A glutamate, the only acidic side chain on the strands of this binding site, lies among the aliphatic and aromatic residues of a dirigent protein. The binder is a 116-residue nanobody, and both chains are numbered sequentially, without an antibody numbering scheme. Every structure and binding outcome here comes from computation rather than experiment.

Target sequence: MPTSLEYYVHVGFALPSLGTLIAPIDSSGSTGTFGQTQLFAFNVTEGADPTSYSLGSMRGYTVQASSTADFHGVEVEVLTYDDGSLNGTISLQGLINAGTNEIAIVGGTGDFRSARGYAIITFLNSTATVALYHHQLFFL

Starting nanobody: QVQLVESGGGLVQPGGRLRLSCAASGFDIGYNPVQWYRQSPGTERELVAAIYRDDSNTDYGDSVKGRFTISRDNAKTTVYLEMNSLKPEDTATYYCSAFGYLLQYWGRGTQVTVSS

Backbone model:
């Protein structure tokens, strides 16, 4: 297993890439997003160009769980990864907000069994309908 | 602190017009999509309009195409919905929504009532 990986995540904000599964529990006041759940499935590529080698897909959900104005949520996802040399899944989760985020690598399957570490998630740019995020994974 | 505040709703006659505003604070709405939704009692929220990072790239619900226009100010802190040729069917609470990363944020809504 490598010491690090990097890849590019192509985030669409509408179906079929992302959609609201659960509306907020309480839509009033400053907590108006509490409990809201988004489902997603994003394409993942080796390079920033969307026509770059497809590594797989990232599937998961977010749950907004802020009780105050900090507006944090929890992200949970599984990355299906195949670069022709390494094949398996990587499981990630963590607390997120609107900025640059770090989430934990909590496991994996195939070539990534017993994976542990962290990922740094950075916004790069966007096209008309897709935002591009860079993931840097660091394995312990 | 992330906050979205809608304003500009009210009572208007059919054929009239309104301009809704959505003011954002606590995050940058210039990079992620900003959307207007509406909801009448007993219905699901429906997408009305969306504006993406490129302000010329917009989407509209079929029932409002040609009548509504979404735009963003130069400072990218406020998004507008210009509503023209209003119909009784446009009566709803209008909500502003924006994404900060993978989290969707909502305002409290502003009421639009179209009746004679």
């Amino acid at each position: 297993m490598p010491t690090s990986l990097e890849y590019y995540v192509h985030v669409g904000f509408a179906l079929p890439s992302l959609g609201t599964l659960i509306a907020p529990i309480d839509s009033s006041g400053s907590t108006g997003t509490f409990g809201q759940t988004q489902l997603f499935a994003f394409n993942v590529t080796e390079g920033a160009d969307p026509t770059s080698y497809s590594l797989g897909s990232m599937r998961g959900y977010t749950v907004q769980a802020s009780s105050t104005a900090d507006f944090h949520g929890v992200e949970v996802e599984v990355l299906t990864y195949d670069d022709g040399s390494l094949n398996g899944t990587i499981s990630l989760q963590g607390l997120i907000n609107a900025g640059t985020n770090e989430i934990a690598i909590v496991g994996g399957t195939g070539d990534f069994r017993s994976a542990r570490g962290y990922a740094i998630i950075t916004f790069l740019n966007s096209t008309a309908t897709v935002a591009l995020y860079h993931h840097q994974l660091f394995f312990l | 602190q992330v906050q979205l505040v809608e304003s500009g709703g009210g009572l208007v006659q059919p054929g009239g017009r309104l301009r809704l505003s959505c003011a954002a604070s606590g995050f940058d709405i210039g990079y992620n999509p900003v959307q207007w939704y509406r909801q009448s009692p007993g219905t699901e929220r429906e997408l009305v309009a969306a504006i993406y990072r490129d302000d010329s790239n917009t989407d509209y619900g079929d029932s409002v195409k040609g009548r509504f226009t979404i735009s963003r100010d130069n400072a990218k802190t406020t998004v507008y919905l210009e509503m023209n040729s209003l119909k009784p069917e446009d009566t709803a609470t209008y909500y502003c929504s924006a994404f900060g990363y993978l989290l969707q944020y909502w305002g409290r809504g502003t009421q639009v009532t179209v009746s004679s």

Initially, the nanobody's CDR3 lies across the target's strands, with Y101 hydrogen-bonded to that glutamate, target E75. CDR1 meets target F13 and F123, while CDR2 rests against target S126 to T129. Each variant derives from the parent sequence, the best design so far, and all mutations are in the binder.

## P33S/F99T/G100V/Q104A

P33 and F99 contact target F13, F99 also meets L18, and G100 grazes N97 and A98. The Q104 side chain hydrogen-bonds to target T20 and Q38. Predicted binding under these mutations is impaired. V100 reaches target A98, but the F13 packing and glutamine side-chain bonds disappear, probably outweighing that gain.

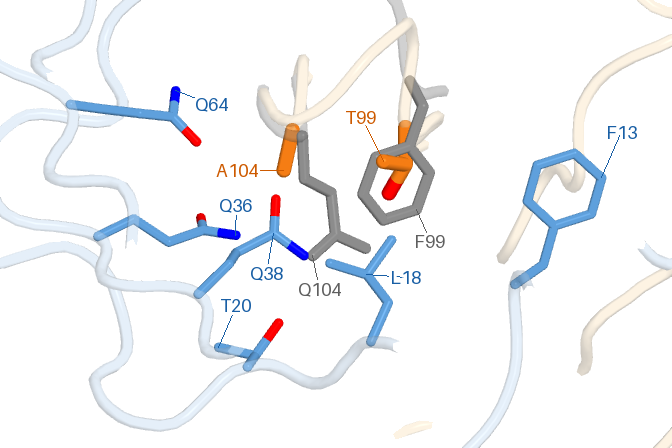
Q104A and F99T near target F13, L18, T20 and Q38, with old side chains gray, new ones orange and target residues blue. Dashes in these pictures mark polar contacts in a single prediction; the text counts only contacts that most of the models share.

## I29F/N32S/N57S/F99W

I29 has no stable contact, N32 grazes target Y133, N57 meets A128, and F99 covers F13 and L18. The computed consequence is a gain in binding, and this variant becomes the parent sequence. W99 keeps both partners and adds target Q38. Its larger ring plausibly helps, although no mutation is isolated.

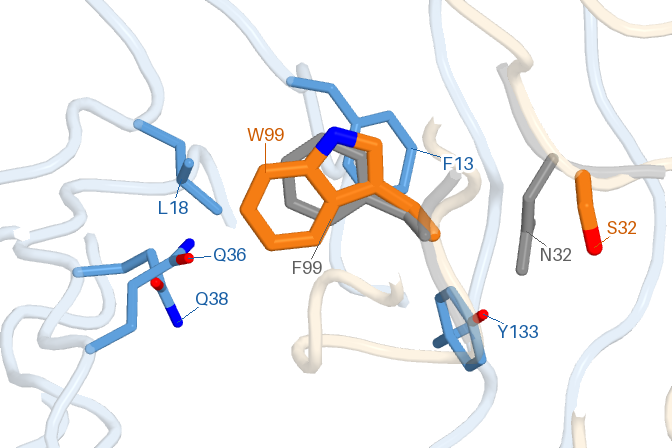
F99W and N32S with target F13, L18, Q38 and Y133.

## F27Y/Y52F/R53L/G100N

Y52 rests against target A128 and T129, while the other three residues make only glancing contact. Against the parent sequence, this variant is predicted to lose on binding. F52 keeps its partners, and L53 and N100 settle on target S126 and A98. Binder L102 loses a backbone bond and L103 some packing, which may explain the decline.

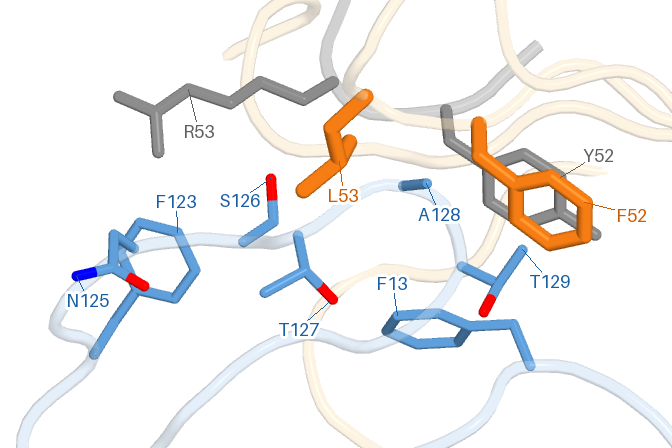
Y52F and R53L beside target S126 to T129.

## Y52Q/R53K/S57N/L102F

The three CDR2 residues border target S126 to T129, and L102 nestles among target V11, F40, F42 and T62. The modelled grip is greatly loosened. No reliable complex emerges, so crowding by F102 is only one possible cause.

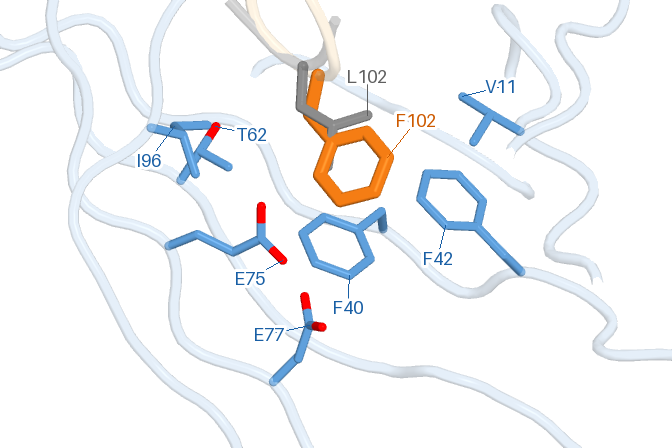
L102F among target V11, F40, F42 and T62.

## P33G/L102G

P33 contacts target F13, and L102 occupies the largely hydrophobic pocket around target F40. The pair makes for a far worse predicted binder, with no dependable placement. Glycine removes both side chains and frees the backbone, so lost packing and added flexibility may both contribute.

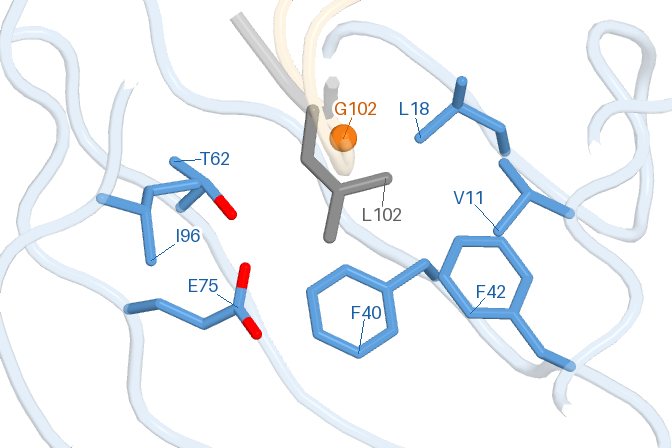
L102G with target V11, F40, F42 and T62.

## P33T/S56A/S57R/W99S

P33 and W99 share target F13, with W99 also covering L18 and Q38. Binder S57 meets target A128, and S56 has no lasting partner. Computed binding decreases sharply, and the complex cannot be placed with confidence. Loss of the tryptophan's broad surface is a plausible contributor.

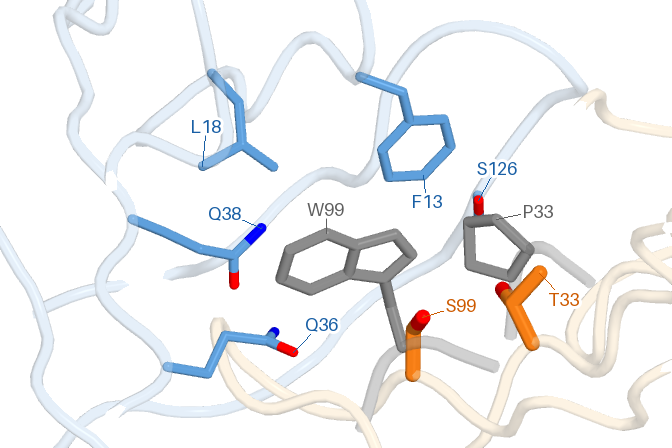
W99S and P33T near target F13, L18 and Q38.

## R53N

R53 only brushes target S126 and T127. Predicted binding under R53N is essentially preserved, and the parent sequence stays. N53 likewise skims target S126, suggesting that neither side chain contributes much in this setting.

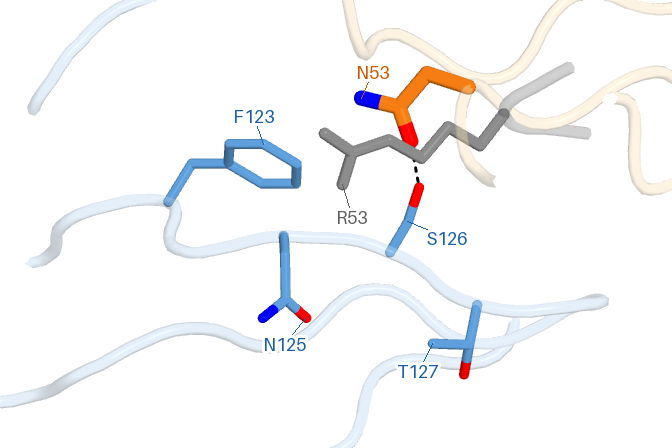
R53N beside target F123, N125, S126 and T127.

## Y52E/G100N/L102F/Y105D

Y52 contacts target A128 and T129, G100 grazes A98, L102 fills its pocket, and Y105 meets target F71 and A98. The expected consequence is a large loss of binding. Without a trustworthy structure the cause is uncertain, though exchanging two contacting rings for carboxylates could sacrifice packing and raise the cost of desolvation.

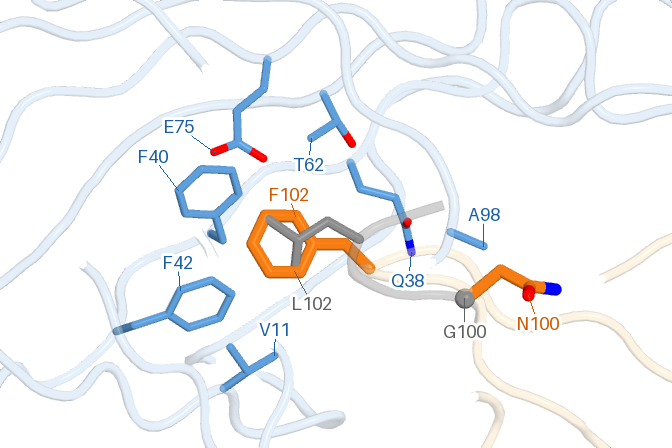
L102F and G100N with target V11, F40, F42 and A98.

## Y52G

Y52 lies against target A128 and T129. Y52G is predicted to win on binding and is carried forward. G52 makes little contact itself, but binder Y31 gains a backbone bond to target S126, P33 reaches the same serine, and A50 meets target A128. Removing the ring apparently lets neighbouring residues approach this edge.

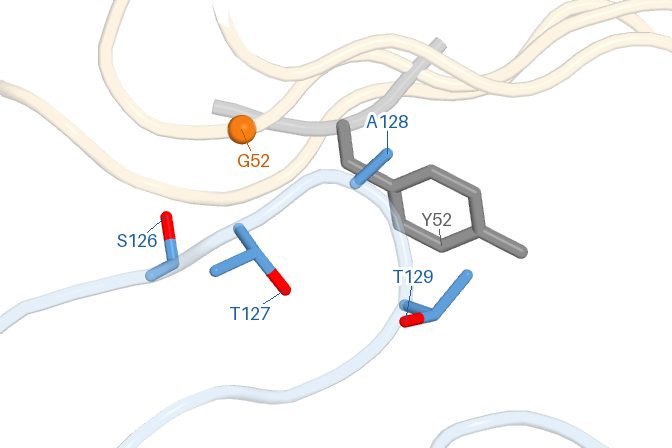
Y52G beside target S126 to T129.

## L102W/Y105L

L102 fills its pocket and forms backbone bonds to target Q38 and T62, while Y105 contacts F71 and A98. The modelled grip is loosened. W102 reaches further, even hydrogen-bonding to target E75, but lacks both backbone bonds, and L105 loses target A98. The new contacts may not compensate for a disturbed CDR3 backbone, though either mutation could be responsible.

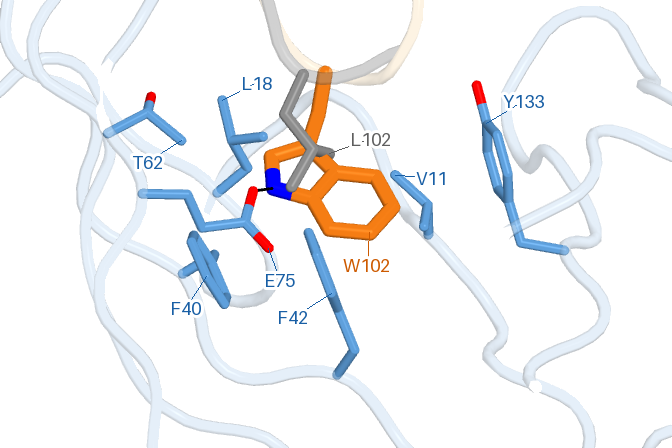
L102W among target V11, F40, F42, E75 and Y133.

## S57A/G100S

S57 now touches target T127 and hydrogen-bonds to the A128 backbone, while G100 skims N97 and A98. These mutations make for an essentially unchanged predicted binder and are not retained. A57 loses the bond and S100 gains packing against target A98, effects that may be small or may cancel.

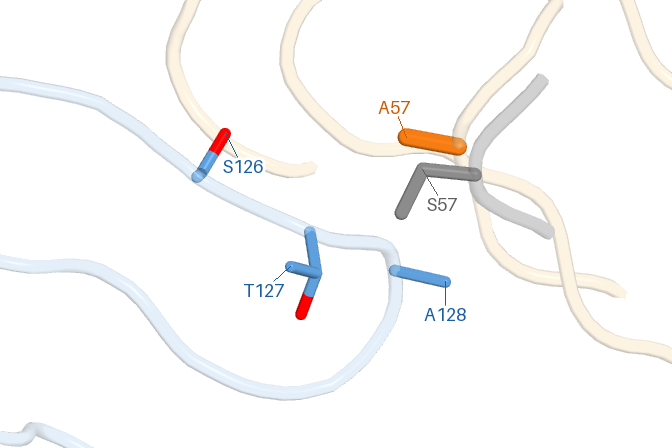
S57A beside target S126, T127 and A128.

## Y31W/I51H/G52P/W99V

Y31 engages target F123 and S126, I51 and G52 skim T127 and A128, and W99 covers F13, L18 and Q38. Computed binding decreases steeply, leaving no credible pose. Proline could distort CDR2 and valine offers less surface than tryptophan, but their effects cannot be separated.

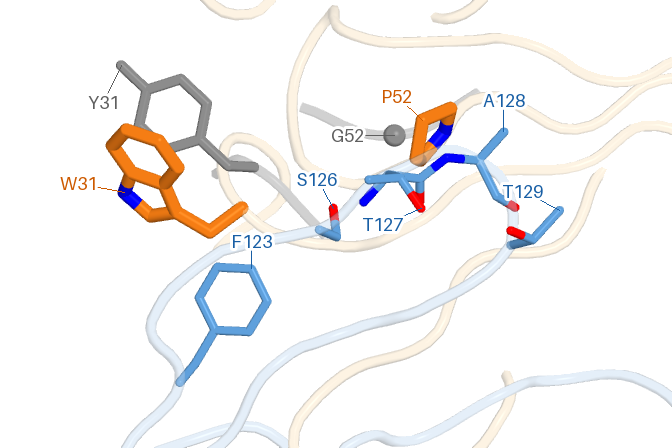
Y31W and G52P laid onto the parent's pose, near target F123 and S126 to T129.

## P33Q/R53N

P33 contacts target F13 and S126, and R53 now hydrogen-bonds to N125 and S126. Predicted binding is improved, and both mutations enter the parent sequence. Q33 keeps target F13 and bonds to the A128 backbone. N53 lies against target F123 and N125 and bonds to the S126 backbone. Since R53N alone is neutral in the earlier parent, the gain may come from Q33, from a setting altered by G52, or from both.

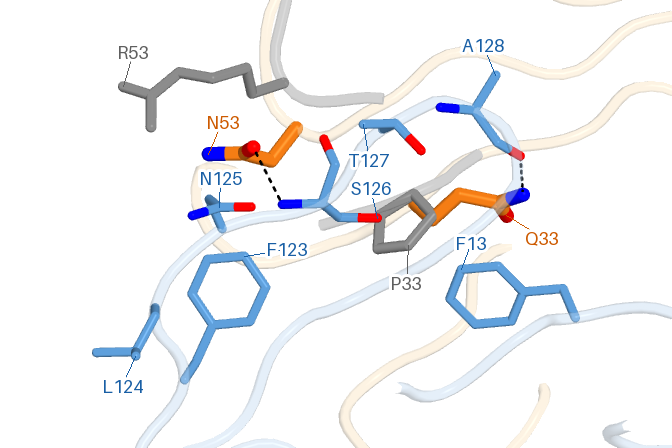
P33Q and R53N with target F13 and F123 to A128.

## A50L/I51V/G52R/G100E

A50 rests on target A128, I51 and G52 graze that loop, and G100 skims N97 and A98. The computed consequence is a large loss of binding. R52 bonds to the target A128 backbone and E100 meets A98, but binder L50 and Q33 lose contact with A128. Bulk at position 52 probably obstructs the close approach, although the other mutations may share the cost.

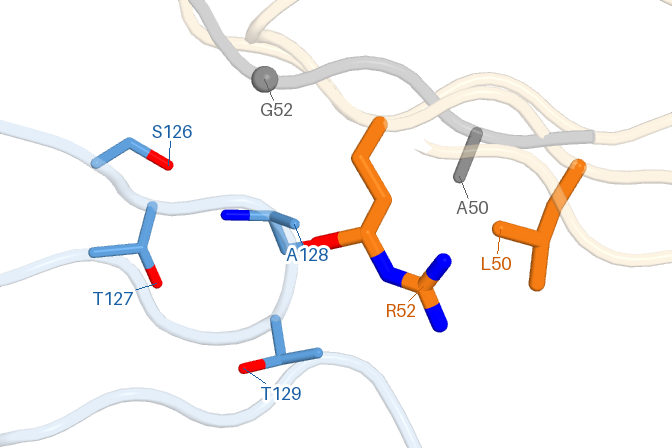
G52R and A50L beside target S126 to T129.

## L103H

L103 sits among target Q64, H72, G73, I96 and N97. Against the parent sequence, L103H is predicted to lose on binding. H103 keeps target Q64 but turns toward T33 and Q36, and binder L102 and Q104 lose hydrogen bonds, only partly replaced. The polar ring seems poorly matched to leucine's niche.

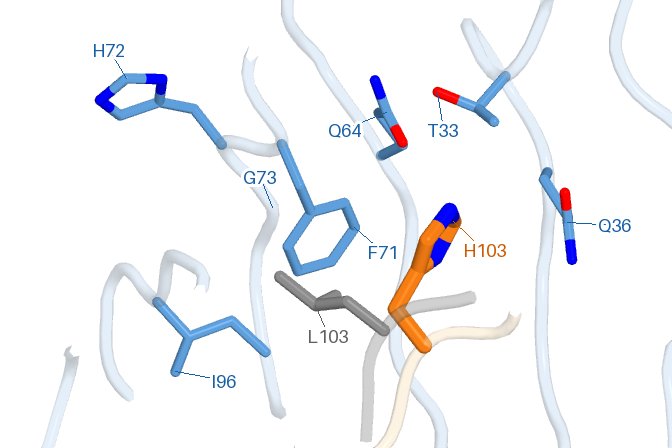
L103H with target T33, Q36, Q64, G73 and I96.

## L103F

The same leucine, between target Q64 and I96, now becomes phenylalanine. The modelled grip is loosened. F103 shifts from target I96 toward Q36, Q38 and T62, while binder W99 and Y101 lose contacts. Shape therefore appears to matter alongside hydrophobicity.

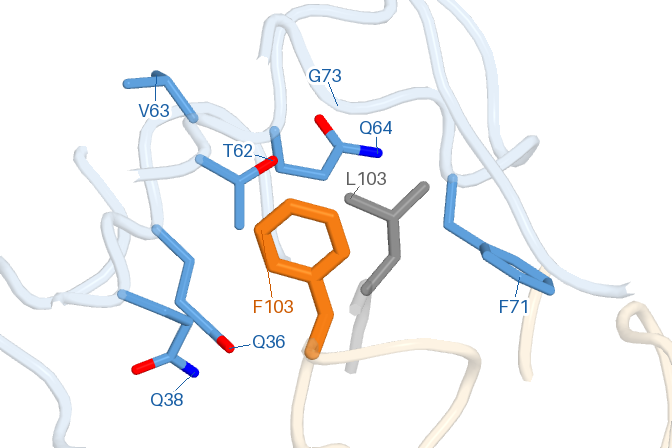
L103F near target Q36, Q38, T62, Q64 and G73.

## S57N/W99N/Y101D/L102P

S57 contacts target T127 and A128, W99 covers the F13 patch, and L102 fills its pocket. Y101 bonds to target E75 amid I96, I121 and Y133. Computed binding decreases greatly. N57 keeps its contacts, but N99 retains only target F13, P102 lacks leucine's backbone bonds, and D101 brings a negative charge near target E75. Repulsion probably compounds the lost packing and bonding.

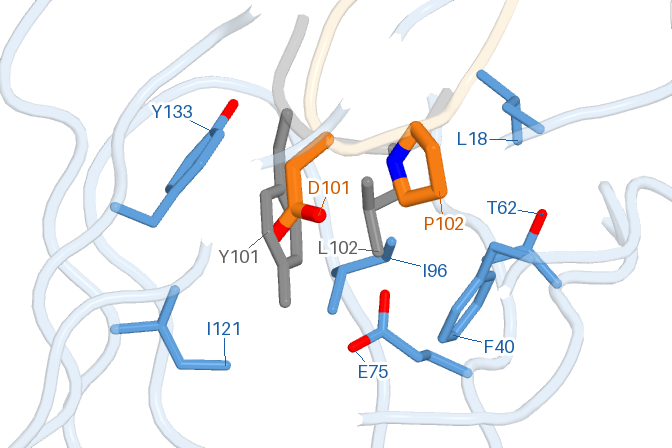
L102P and Y101D with target F40, T62, E75 and Y133.

## Y31E/L103F

Y31 leans on target F123, and L103 occupies its niche beside target I96. The pair makes for a worse predicted binder. E31 keeps target F123 and F103 this time retains I96, yet binder L102 and Q104 lose hydrogen bonds. Because L103F is unfavourable alone, the effect of Y31E remains unclear.

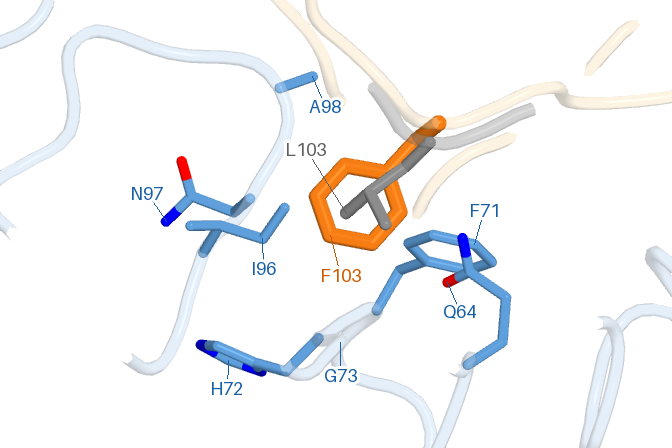
L103F among target Q64, F71, G73 and I96.

## The resulting design

The best design carries I29F/N32S/P33Q/Y52G/R53N/N57S/F99W. It is predicted to bind far better than the starting nanobody, through a confidently modelled interface.

Final sequence: QVQLVESGGGLVQPGGRLRLSCAASGFDFGYSQVQWYRQSPGTERELVAAIGNDDSSTDYGDSVKGRFTISRDNAKTTVYLEMNSLKPEDTATYYCSAWGYLLQYWGRGTQVTVSS

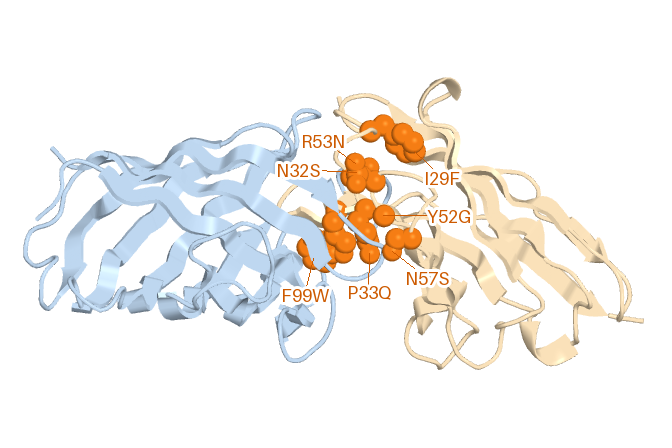
The final complex, with the target pale blue, the binder pale orange and side chains that differ from the start as orange spheres.

The predictions favour an interface carried by CDR3. They suggest a large aromatic at binder position 99 over target F13 and L18, and a tyrosine at 101 that combines packing with a hydrogen bond to target E75. Leucine is preferred at 102 and 103, where it fits while preserving the loop's hydrogen bonds, although only position 103 is tested by single mutations. Binder Q104 supplies polar contacts to target Q36 and Q64, and Y105 a ring against target F71.

Along target S126 to T129, the models favour a close approach, with glycine at binder position 52, a small residue at 50, and amides at 33 and 53 that can bond to the target backbone. They disfavour rings at 103 and bulk at 52. On the weaker evidence of combined mutations, they also argue against shrinking residue 99, replacing L102, or placing an acid beside target E75.